The target is 3-hydroxybutyryl-CoA dehydrogenase from Bacillales.

Target sequence: MDFQNITIAGSGVLGSQIAYQTAFKGFHVYVYDISAEAIEQAKERISGLKARYRKDLGATEQEVDAAYNRISFSDDLGQAVASADLVIEAIPEVVSIKTDFYQKLGKLAPKKNGLCNELIDPTAKPVC

Starting minibinder sequence: DSDRRMIVVSVSGDSYLTDSGRKLTVRVPKTDYPYLLKMLGDVPAVYEDDDYVYFDALFPVDN

Predicted starting complex, target first:
């Protein structure tokens, strides 16, 4: 019943903030984005959040480091979602990237009990 | 026994800071919303359309 594995798809400012807060709450987090360059920028952005959490929230050094250590990064969607219980899609601004993400995710999702592309890609017709 | 599925939610619109933390609107396919409630507990809907349930998520900066 307890889910522990959350994937954040999209590692911009908002996605990185969501990822770090989720990890700070104790979840294991994957951060997915489409390129190694985006991943490196996400690592820098998220690493900077440690100082903010120490200063603004009074978090200890141990707490902020433990949160960071719960985060894994990948530009391989299959790896990023292999164990995911929940995916938070934070790709707000580029329709082609969002469409590509949902199409790739649809091919990776198990087809059981009616799970179809329409649940994963709202712009695609069902292919079940 | 119901089959477990991976739930995908999507950020819908801009986030903003409140006294209690950063708030954003998230949407989930309507058919997944009851299952999301079981996973997360209290996730009250703020809006629905034909396909999605929309809810506010609060990422507390901790008071």
């Amino acid at each position: 019943m307890d889910f522990q594995n959350i994937t954040i798809a999209g590692s911009g400012v908002l996605g990185s903030q969501i990822a770090y807060q989720t990890a700070f709450k104790g979840f294991h987090v994957y951060v997915y984005d489409i390129s190694a360059e985006a991943i490196e920028q996400a690592k820098e952005r998220i690493s900077g959040l440690k100082a903010r959490y120490r200063k603004d929230l009074g978090a200890t050094e141990q707490e902020v480091d433990a949160a960071y250590n719960r985060i894994s990064f990948s530009d391989d969607l299959g790896q990023a979602v292999a164990s995911a219980d929940l995916v938070i899609e934070a790709i707000p601004e580029v329709v082609s990237i969002k469409t590509d993400f949902y199409q790739k995710l649809g091919k990776l999702a198990p087809k059981k009990n009616g799970l179809c592309n329409e649940l994963i890609d709202p712009t695609a017709k069902p292919v079940c | 026994d119901s089959d477990r599925r991976m739930i995908v939610v999507s950020v819908s619109g801009d986030s903003y800071l409140t006294d209690s933390g950063r708030k954003l609107t998230v949407r989930v396919p309507k058919t997944d919303y009851p299952y999301l409630l079981k996973m997360l507990g209290d996730v009250p809907a703020v809006y629905e359309d034909d396909d999605y349930v929309y809810f506010d998520a609060l990422f507390p900066v901790d008071n």

All structures and binding changes come from computed models of the interface, not from measurement.

The D14P/P29L variant looks, by prediction, like a better binder than the starting design and becomes the template, the best design so far. The contacts do not explain the gain. Binder position 14, in a loop, makes no lasting contact as either residue, Leu29 gives up the contact Pro29 had with target Leu119, and binder Arg4 loses its salt bridge to target Asp85.

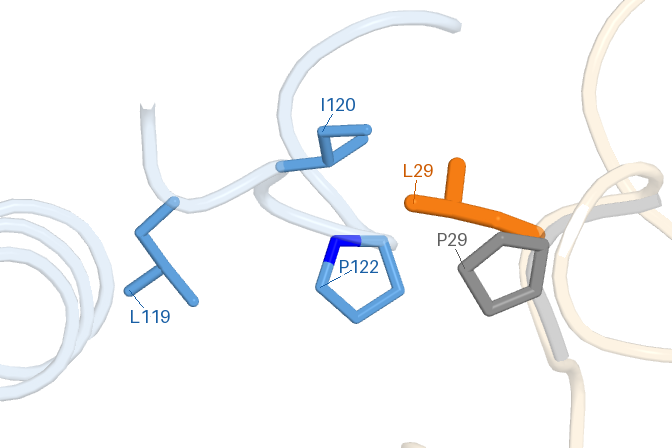
P29L near target Leu119, Ile120 and Pro122, with the old side chain gray, the new one orange and target residues blue. Throughout, dashed lines are the polar contacts of just the one model drawn; some don't hold up in repeat predictions, and the text doesn't count them.

The predicted interface of S2D/I7P is worse than that of the template, which is kept. Binder position 2 stays clear of the target, whereas Ile7, in the first strand, forms backbone hydrogen bonds with target Asp85 and Val87. Pro7 still rests against target Leu86 but loses the Asp85 bond. Proline has no amide hydrogen to donate, so interrupted strand pairing is a likely cause.

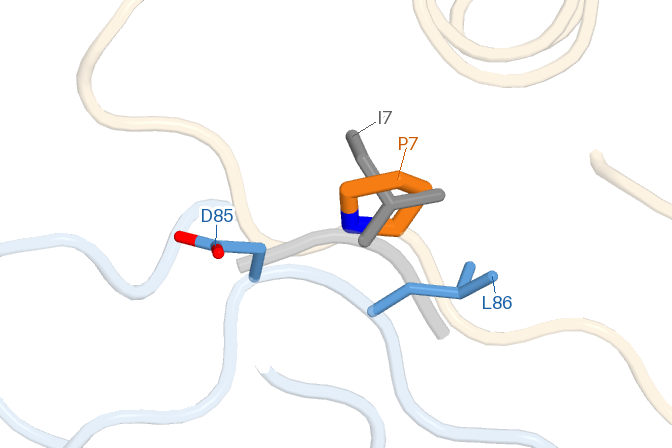
I7P beside target Asp85 and Leu86.

The R5M/M6I/L24F/R27L mutant is modelled to bind less tightly than the template and is dropped. In the binder's opening loop, Met6 reaches target Ala84, Val87, Leu105 and Ala109, while Ile6 retains only Val87. Leu27 loses the contact of Arg27 with target Pro122. Phe24 meets the same target residues as Leu24, Leu14 and Ile18, and position 5 remains marginal. The lost packing may outweigh a restored salt bridge between binder Arg4 and target Asp85.

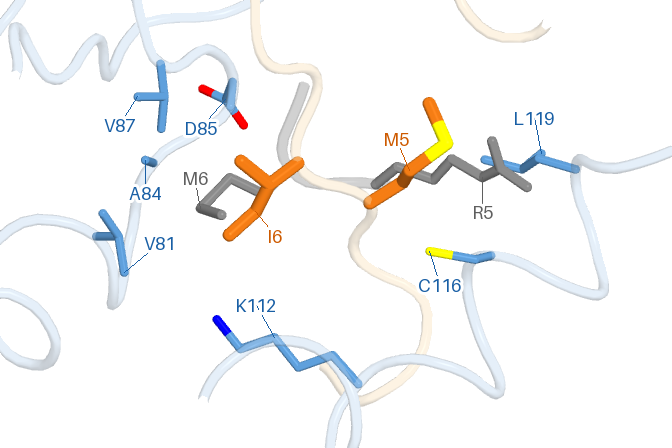
M6I and R5M with target residues including Ala84, Asp85 and Val87.

Introducing M6P/V9A/A57F/F59L is expected to raise binding, and all four mutations enter the template. In the binder's fourth strand, Phe57 reaches target Ile18, which Ala57 did not, and Leu59 adds target Gln17 to the Ile18 and Gln21 contacts of Phe59. Pro6 holds only target Ala84 and Val87. Ala9 gives up packing against target Leu86 and Ile88 but keeps its backbone bonds to Val87 and Glu89. Fuller coverage of the target helix around Ile18 may offset these losses, though no mutation is tested alone.

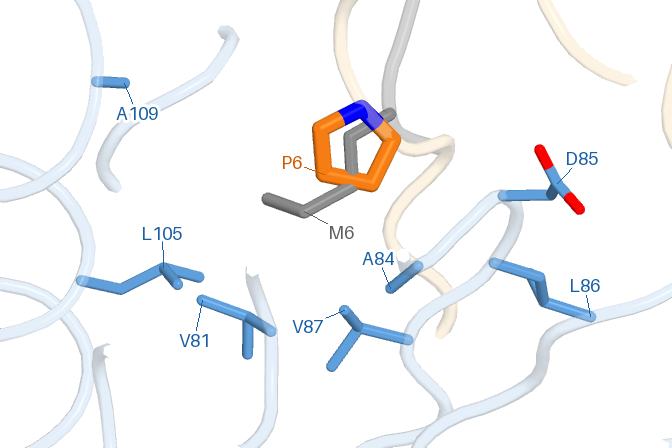
M6P with target residues including Ala84, Leu86, Val87 and Leu105.

With R22E/L29M/F57V/L59M applied, predicted binding is greatly reduced, and the template stands. Binder Val57 no longer reaches target Ile18, Met59 loses target Gln21, and Met29 sits away from the interface. Glu22 gains a hydrogen bond to target Gln17, which Arg22 only grazed. Thinner packing against the Ile18 helix plausibly contributes to the decline.

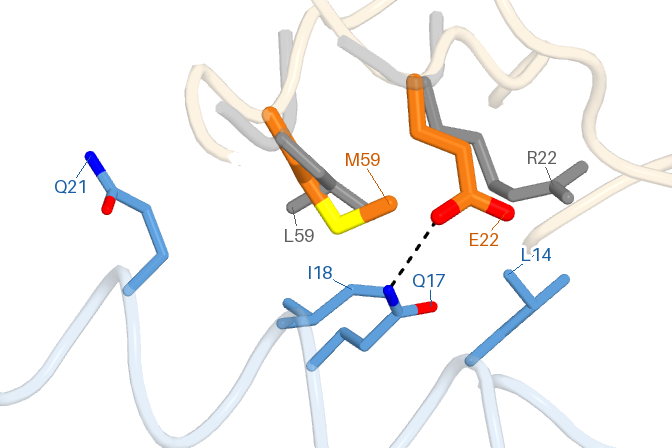
L59M and R22E near target Leu14, Gln17, Ile18 and Gln21.

Mutant R22G/Y35F shows sharply diminished binding in the model and is set aside. Little is lost directly, since binder Arg22 only brushes target Leu14 and Gln17, and helix position 35 makes no stable contact. Elsewhere, binder Val61 leaves target Arg52 and Tyr53, and binder Leu40 leaves target Leu86. Glycine may loosen the binder's second strand, where position 22 lies.

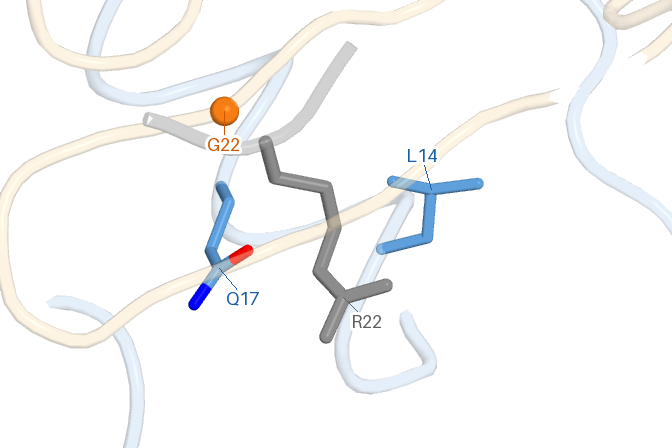
R22G near target Leu14 and Gln17.

The S10K/L24N variant looks like a much worse binder than the template in the prediction and is discarded. Binder Ser10, in the first strand, hydrogen bonds to target Glu89 and Lys98; Lys10 forfeits both bonds and puts a positive charge near Lys98. Polar Asn24 loses the hydrophobic contact of Leu24 with target Ile18. Repulsion and lost packing could both contribute.

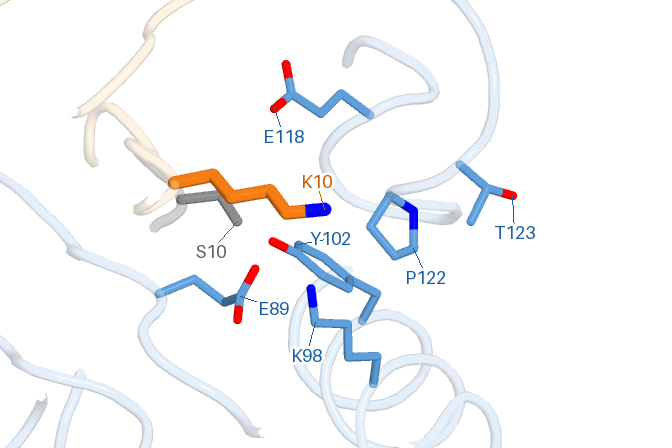
S10K with target residues including Glu89, Lys98 and Tyr102.

The computed interface of L29K/M39I/D62K is better than the template's, and this mutant replaces it. Binder Lys29 lies against target Pro122, whereas Leu29 only skimmed Pro126. In the binder helix, Ile39 keeps the contacts of Met39 with target Phe3, Asp85 and Leu86, and neighbouring Lys38 now meets Phe3 too. Lys62 loses the backbone hydrogen bond that Asp62 made to target Arg52. The added packing may account for the gain, but the three effects cannot be separated.

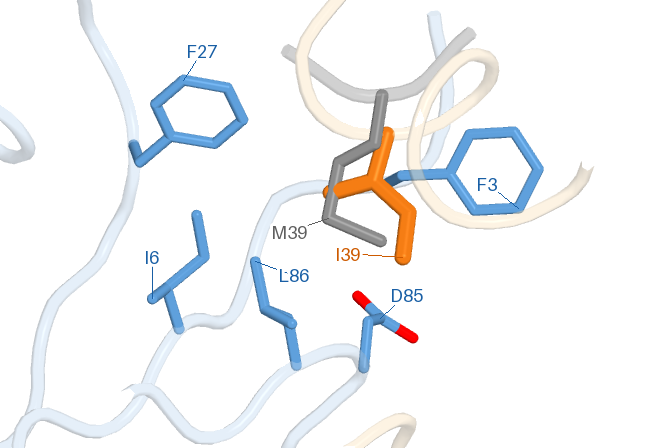
M39I among target Phe3, Ile6, Phe27, Asp85 and Leu86.

The V11Y/L24N/F57L/L59F mutant is predicted to bind far less tightly than the template and is not retained. Binder Tyr11 loses the backbone bond of Val11 to target Glu89 and its contact with Ala90. Asn24 leaves target Leu14 and Ile18. As the binder moves on the target, Leu57 trades target Ile18 and Gln21 for Leu14 and Gln17, and Phe59 turns to the helix bearing target Tyr53. Its new contacts there apparently cannot compensate for weaker strand pairing and the loss of Ile18.

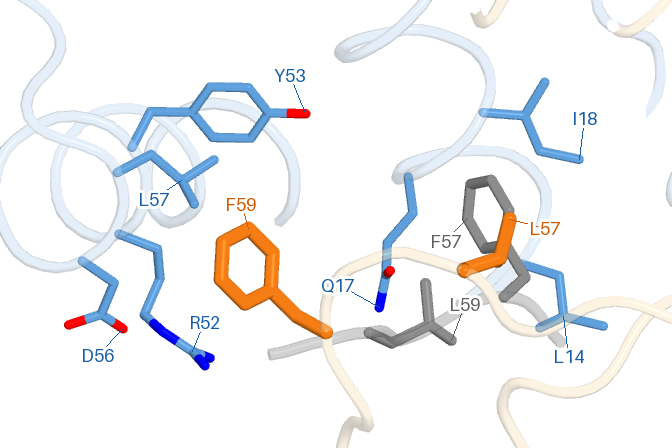
L59F and F57L near target Gln17, Ile18 and Tyr53, with the old binder laid onto the new pose.

Introducing V8H/S10N is expected to leave binding about the same, so the template is unchanged. Binder His8 settles against target Val87 and Leu105, which Val8 touched only lightly. Asn10 stays against target Glu89 but lacks the hydrogen bond of Ser10. The two effects may cancel, or both may be small.

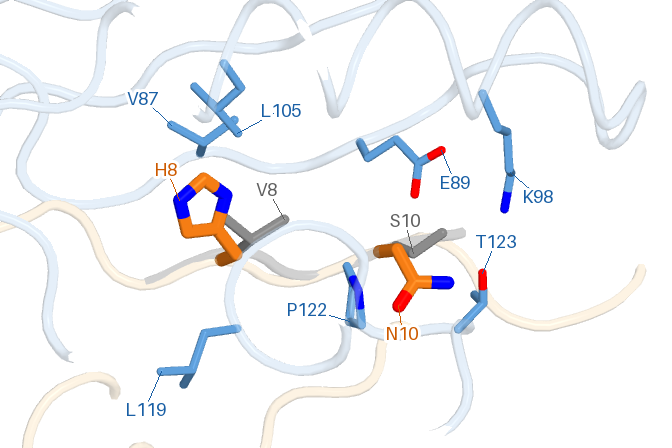
V8H and S10N with target residues including Val87, Glu89, Lys98 and Leu105.

With S10D/I39F/F57L/K62E applied, modelled binding falls steeply, and the mutant is dropped. Binder Asp10 replaces a hydrogen bond to target Glu89 with a nearby like charge. Phe39 loses target Leu86, and Leu57 keeps only a trace of the hold Phe57 had on target Ile18 and Gln21. Glu62 regains a backbone bond to target Arg52, and the binder sits differently overall. Repulsion and poorer hydrophobic fit are both plausible causes.

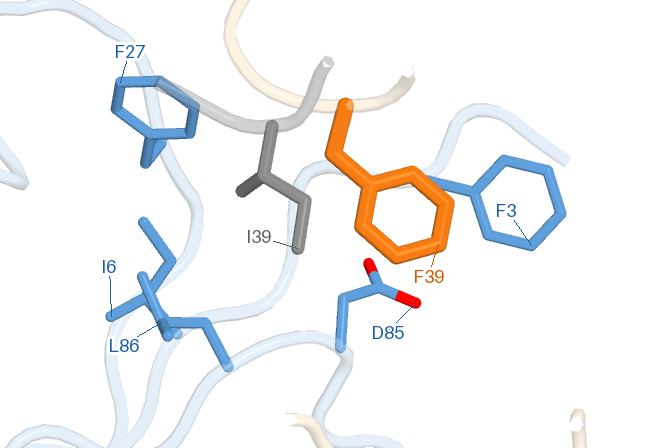
I39F among target Phe3, Ile6, Phe27, Asp85 and Leu86.

Mutant R22Q/T31R shows enhanced predicted binding and becomes the template. Binder Gln22 hydrogen bonds to target Gln17, which Arg22 scarcely reached, while Arg31, in the helix, comes just within range of target Glu118 and Pro122, unlike Thr31. Binder Val8 also gains contact with target Tyr102, and binder Ser10 a bond to target Lys98. The Gln17 bond may help, but it is no guarantee, since Glu22 forms one too in a mutant that fares much worse.

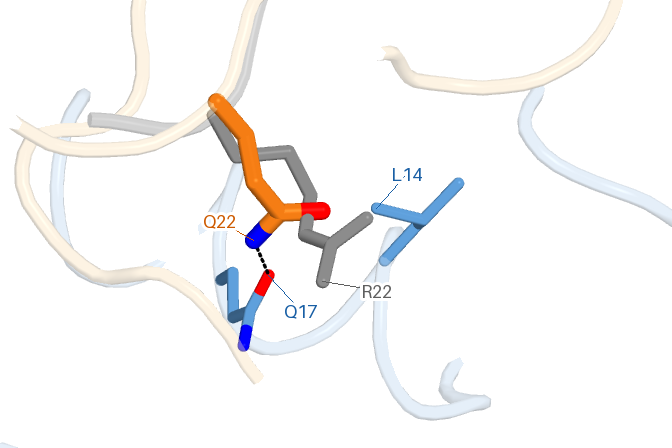
R22Q near target Leu14 and Gln17.

The S10T/L24V variant is predicted to be a worse binder than the template and is not kept. Binder Thr10 exchanges the hydrogen bonds of Ser10 with target Glu89 and Lys98 for one with Tyr102. Val24 keeps target Ile18 and adds Leu14. Neither change in contacts clearly explains the decline.

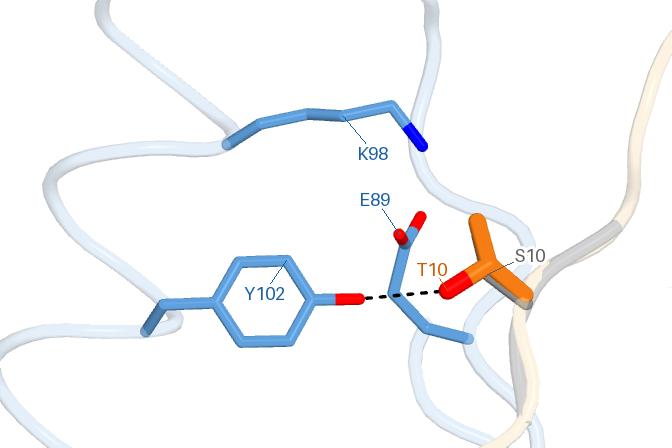
S10T near target Glu89, Lys98 and Tyr102.

The predicted interface of S2D/K38R is roughly equal to that of the template, which stays. Binder position 2 again makes no lasting contact, and Arg38 only grazes target Phe3, against which Lys38 rested. Both sites appear peripheral. The tolerance of Asp2 also points to I7P as the liability in S2D/I7P.

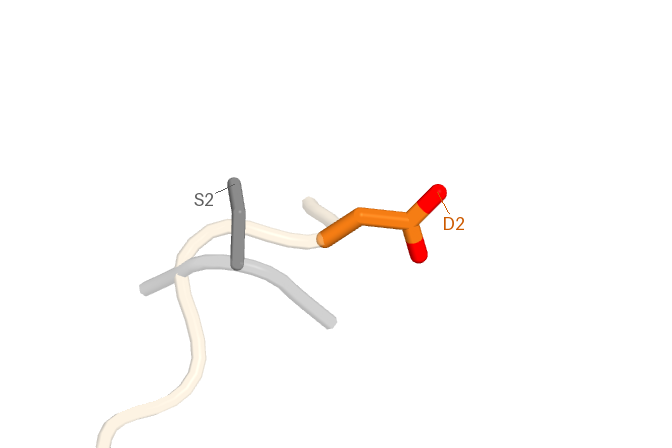
S2D, with no target residue close enough to be drawn.

The I7P/L17P mutant binds far less tightly than the template in the model and is discarded. Binder Pro7 again loses the backbone bond to target Asp85, while loop position 17 is out of contact before and after. The binder is displaced, with its Gln22 leaving target Gln17 and its Leu24 leaving target Ile18. Broken strand pairing probably contributes, and a proline at position 17 may add strain within the binder.

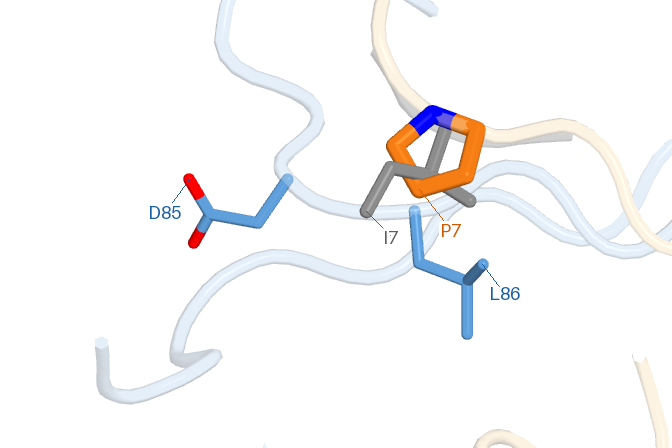
I7P beside target Asp85 and Leu86.

Introducing Y52F/P60Y is expected to lower binding, and the template is retained. Binder Phe52 lies against target Pro122 and Thr123, more closely engaged than Tyr52. In the binder's closing loop, Tyr60 keeps target Gln21 and Leu57 but loses the contact of Pro60 with Tyr53, and binder Gln22 loses its bond to target Gln17. The compact, rigid proline may suit this spot between target helices better.

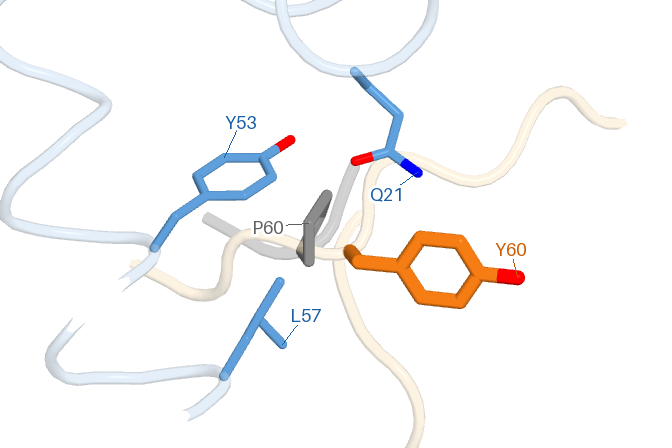
P60Y near target Gln21, Tyr53 and Leu57.

With S2D/S10T/G41K applied, predicted binding is about maintained, and the template stands. Binder Asp2 only brushes target Lys112, and loop position 41 stays off the interface. Thr10 again trades bonds with target Glu89 and Lys98 for one with Tyr102. That trade is tolerated here, which suggests that L24V contributes to the decline of S10T/L24V.

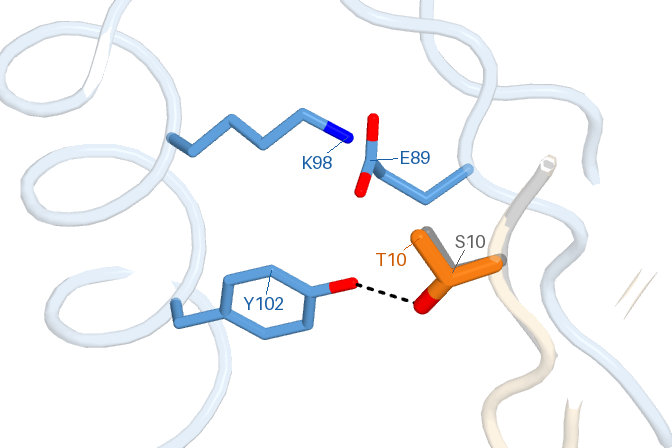
S10T near target Glu89, Lys98 and Tyr102.

Mutant S10N/K62V shows diminished binding in the prediction and is set aside. Binder Asn10 touches target Glu89 but loses the hydrogen bonds to it and Lys98. Val62 gains a backbone bond to target Arg52, which Lys62 only skimmed, while binder Lys29 leaves target Pro122. Because Asn10 is tolerated alongside His8, it cannot be assigned the loss by itself.

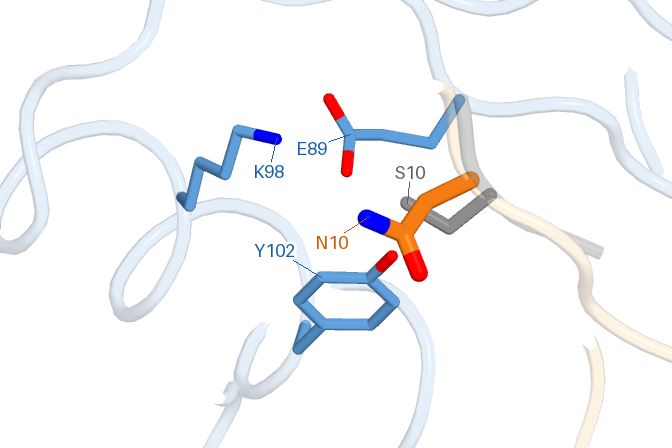
S10N near target Glu89, Lys98 and Tyr102.

The R4K/V8D variant looks, by prediction, like a far worse binder than the template and is not carried forward. The binder adopts another orientation, in which its Lys4 just reaches target Ala124, whereas Arg4 made no stable contact. Asp8 gives up the contact of Val8 with target Tyr102 and forms a salt bridge with target Lys98, but lies near acidic Glu89 and Glu93. A charge probably fits poorly in the largely hydrophobic site that valine and histidine can both occupy.

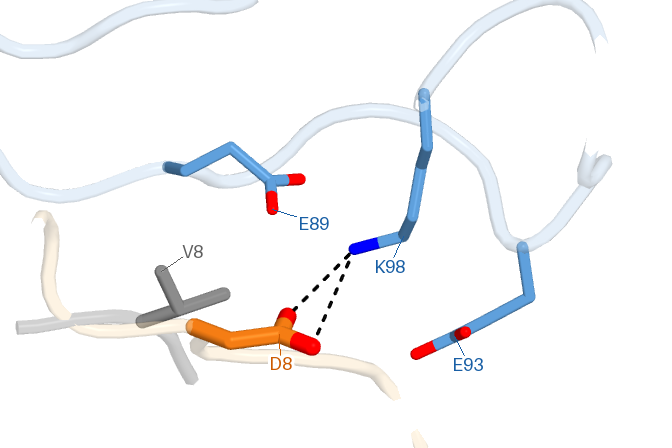
V8D near target Glu89, Glu93 and Lys98, with the old binder laid onto the new pose.

The best design overall is the template established by R22Q/T31R. It carries M6P, V9A, D14P, R22Q, P29K, T31R, M39I, A57F, F59L and D62K, and is predicted to bind far better than the starting design, through a confidently modelled interface.

Final sequence: DSDRRPIVASVSGPSYLTDSGQKLTVRVKKRDYPYLLKILGDVPAVYEDDDYVYFDFLLPVKN

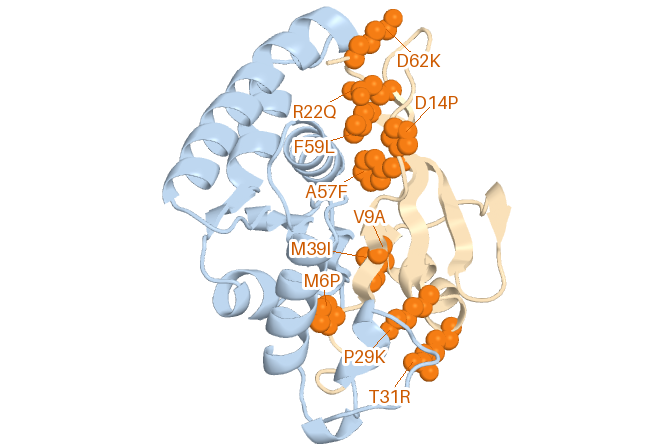
The final complex, with the target pale blue, the binder pale orange and side chains that differ from the start as orange spheres.

The predictions favor a binder whose first strand pairs with target Asp85, Val87 and Glu89 through the backbone of binder positions 7, 9 and 11. Alanine suffices at position 9, and proline is accepted just before the strand, at 6, but is best avoided at 7. Positions 8 and 10 favor uncharged side chains: valine or histidine at 8, and a small polar residue at 10, where serine can bond to both target Glu89 and Lys98. Every mutant with a charge at either position fares far worse.

The predictions also favor hydrophobic cover on either side of this strand. Binder Leu24, Phe57 and Leu59 surround target Ile18, with Gln22 bonding to target Gln17 and Pro60 and Val61 extending to the Tyr53 helix. Binder Ile39 and Leu40 cover the patch formed by target Phe3, Phe27 and Leu86. Smaller residues at binder position 57, replacements for Leu24, glycine at 22 and tyrosine at 11 appear only in mutants with weaker predicted binding. They are best avoided, although each is tested only alongside other mutations.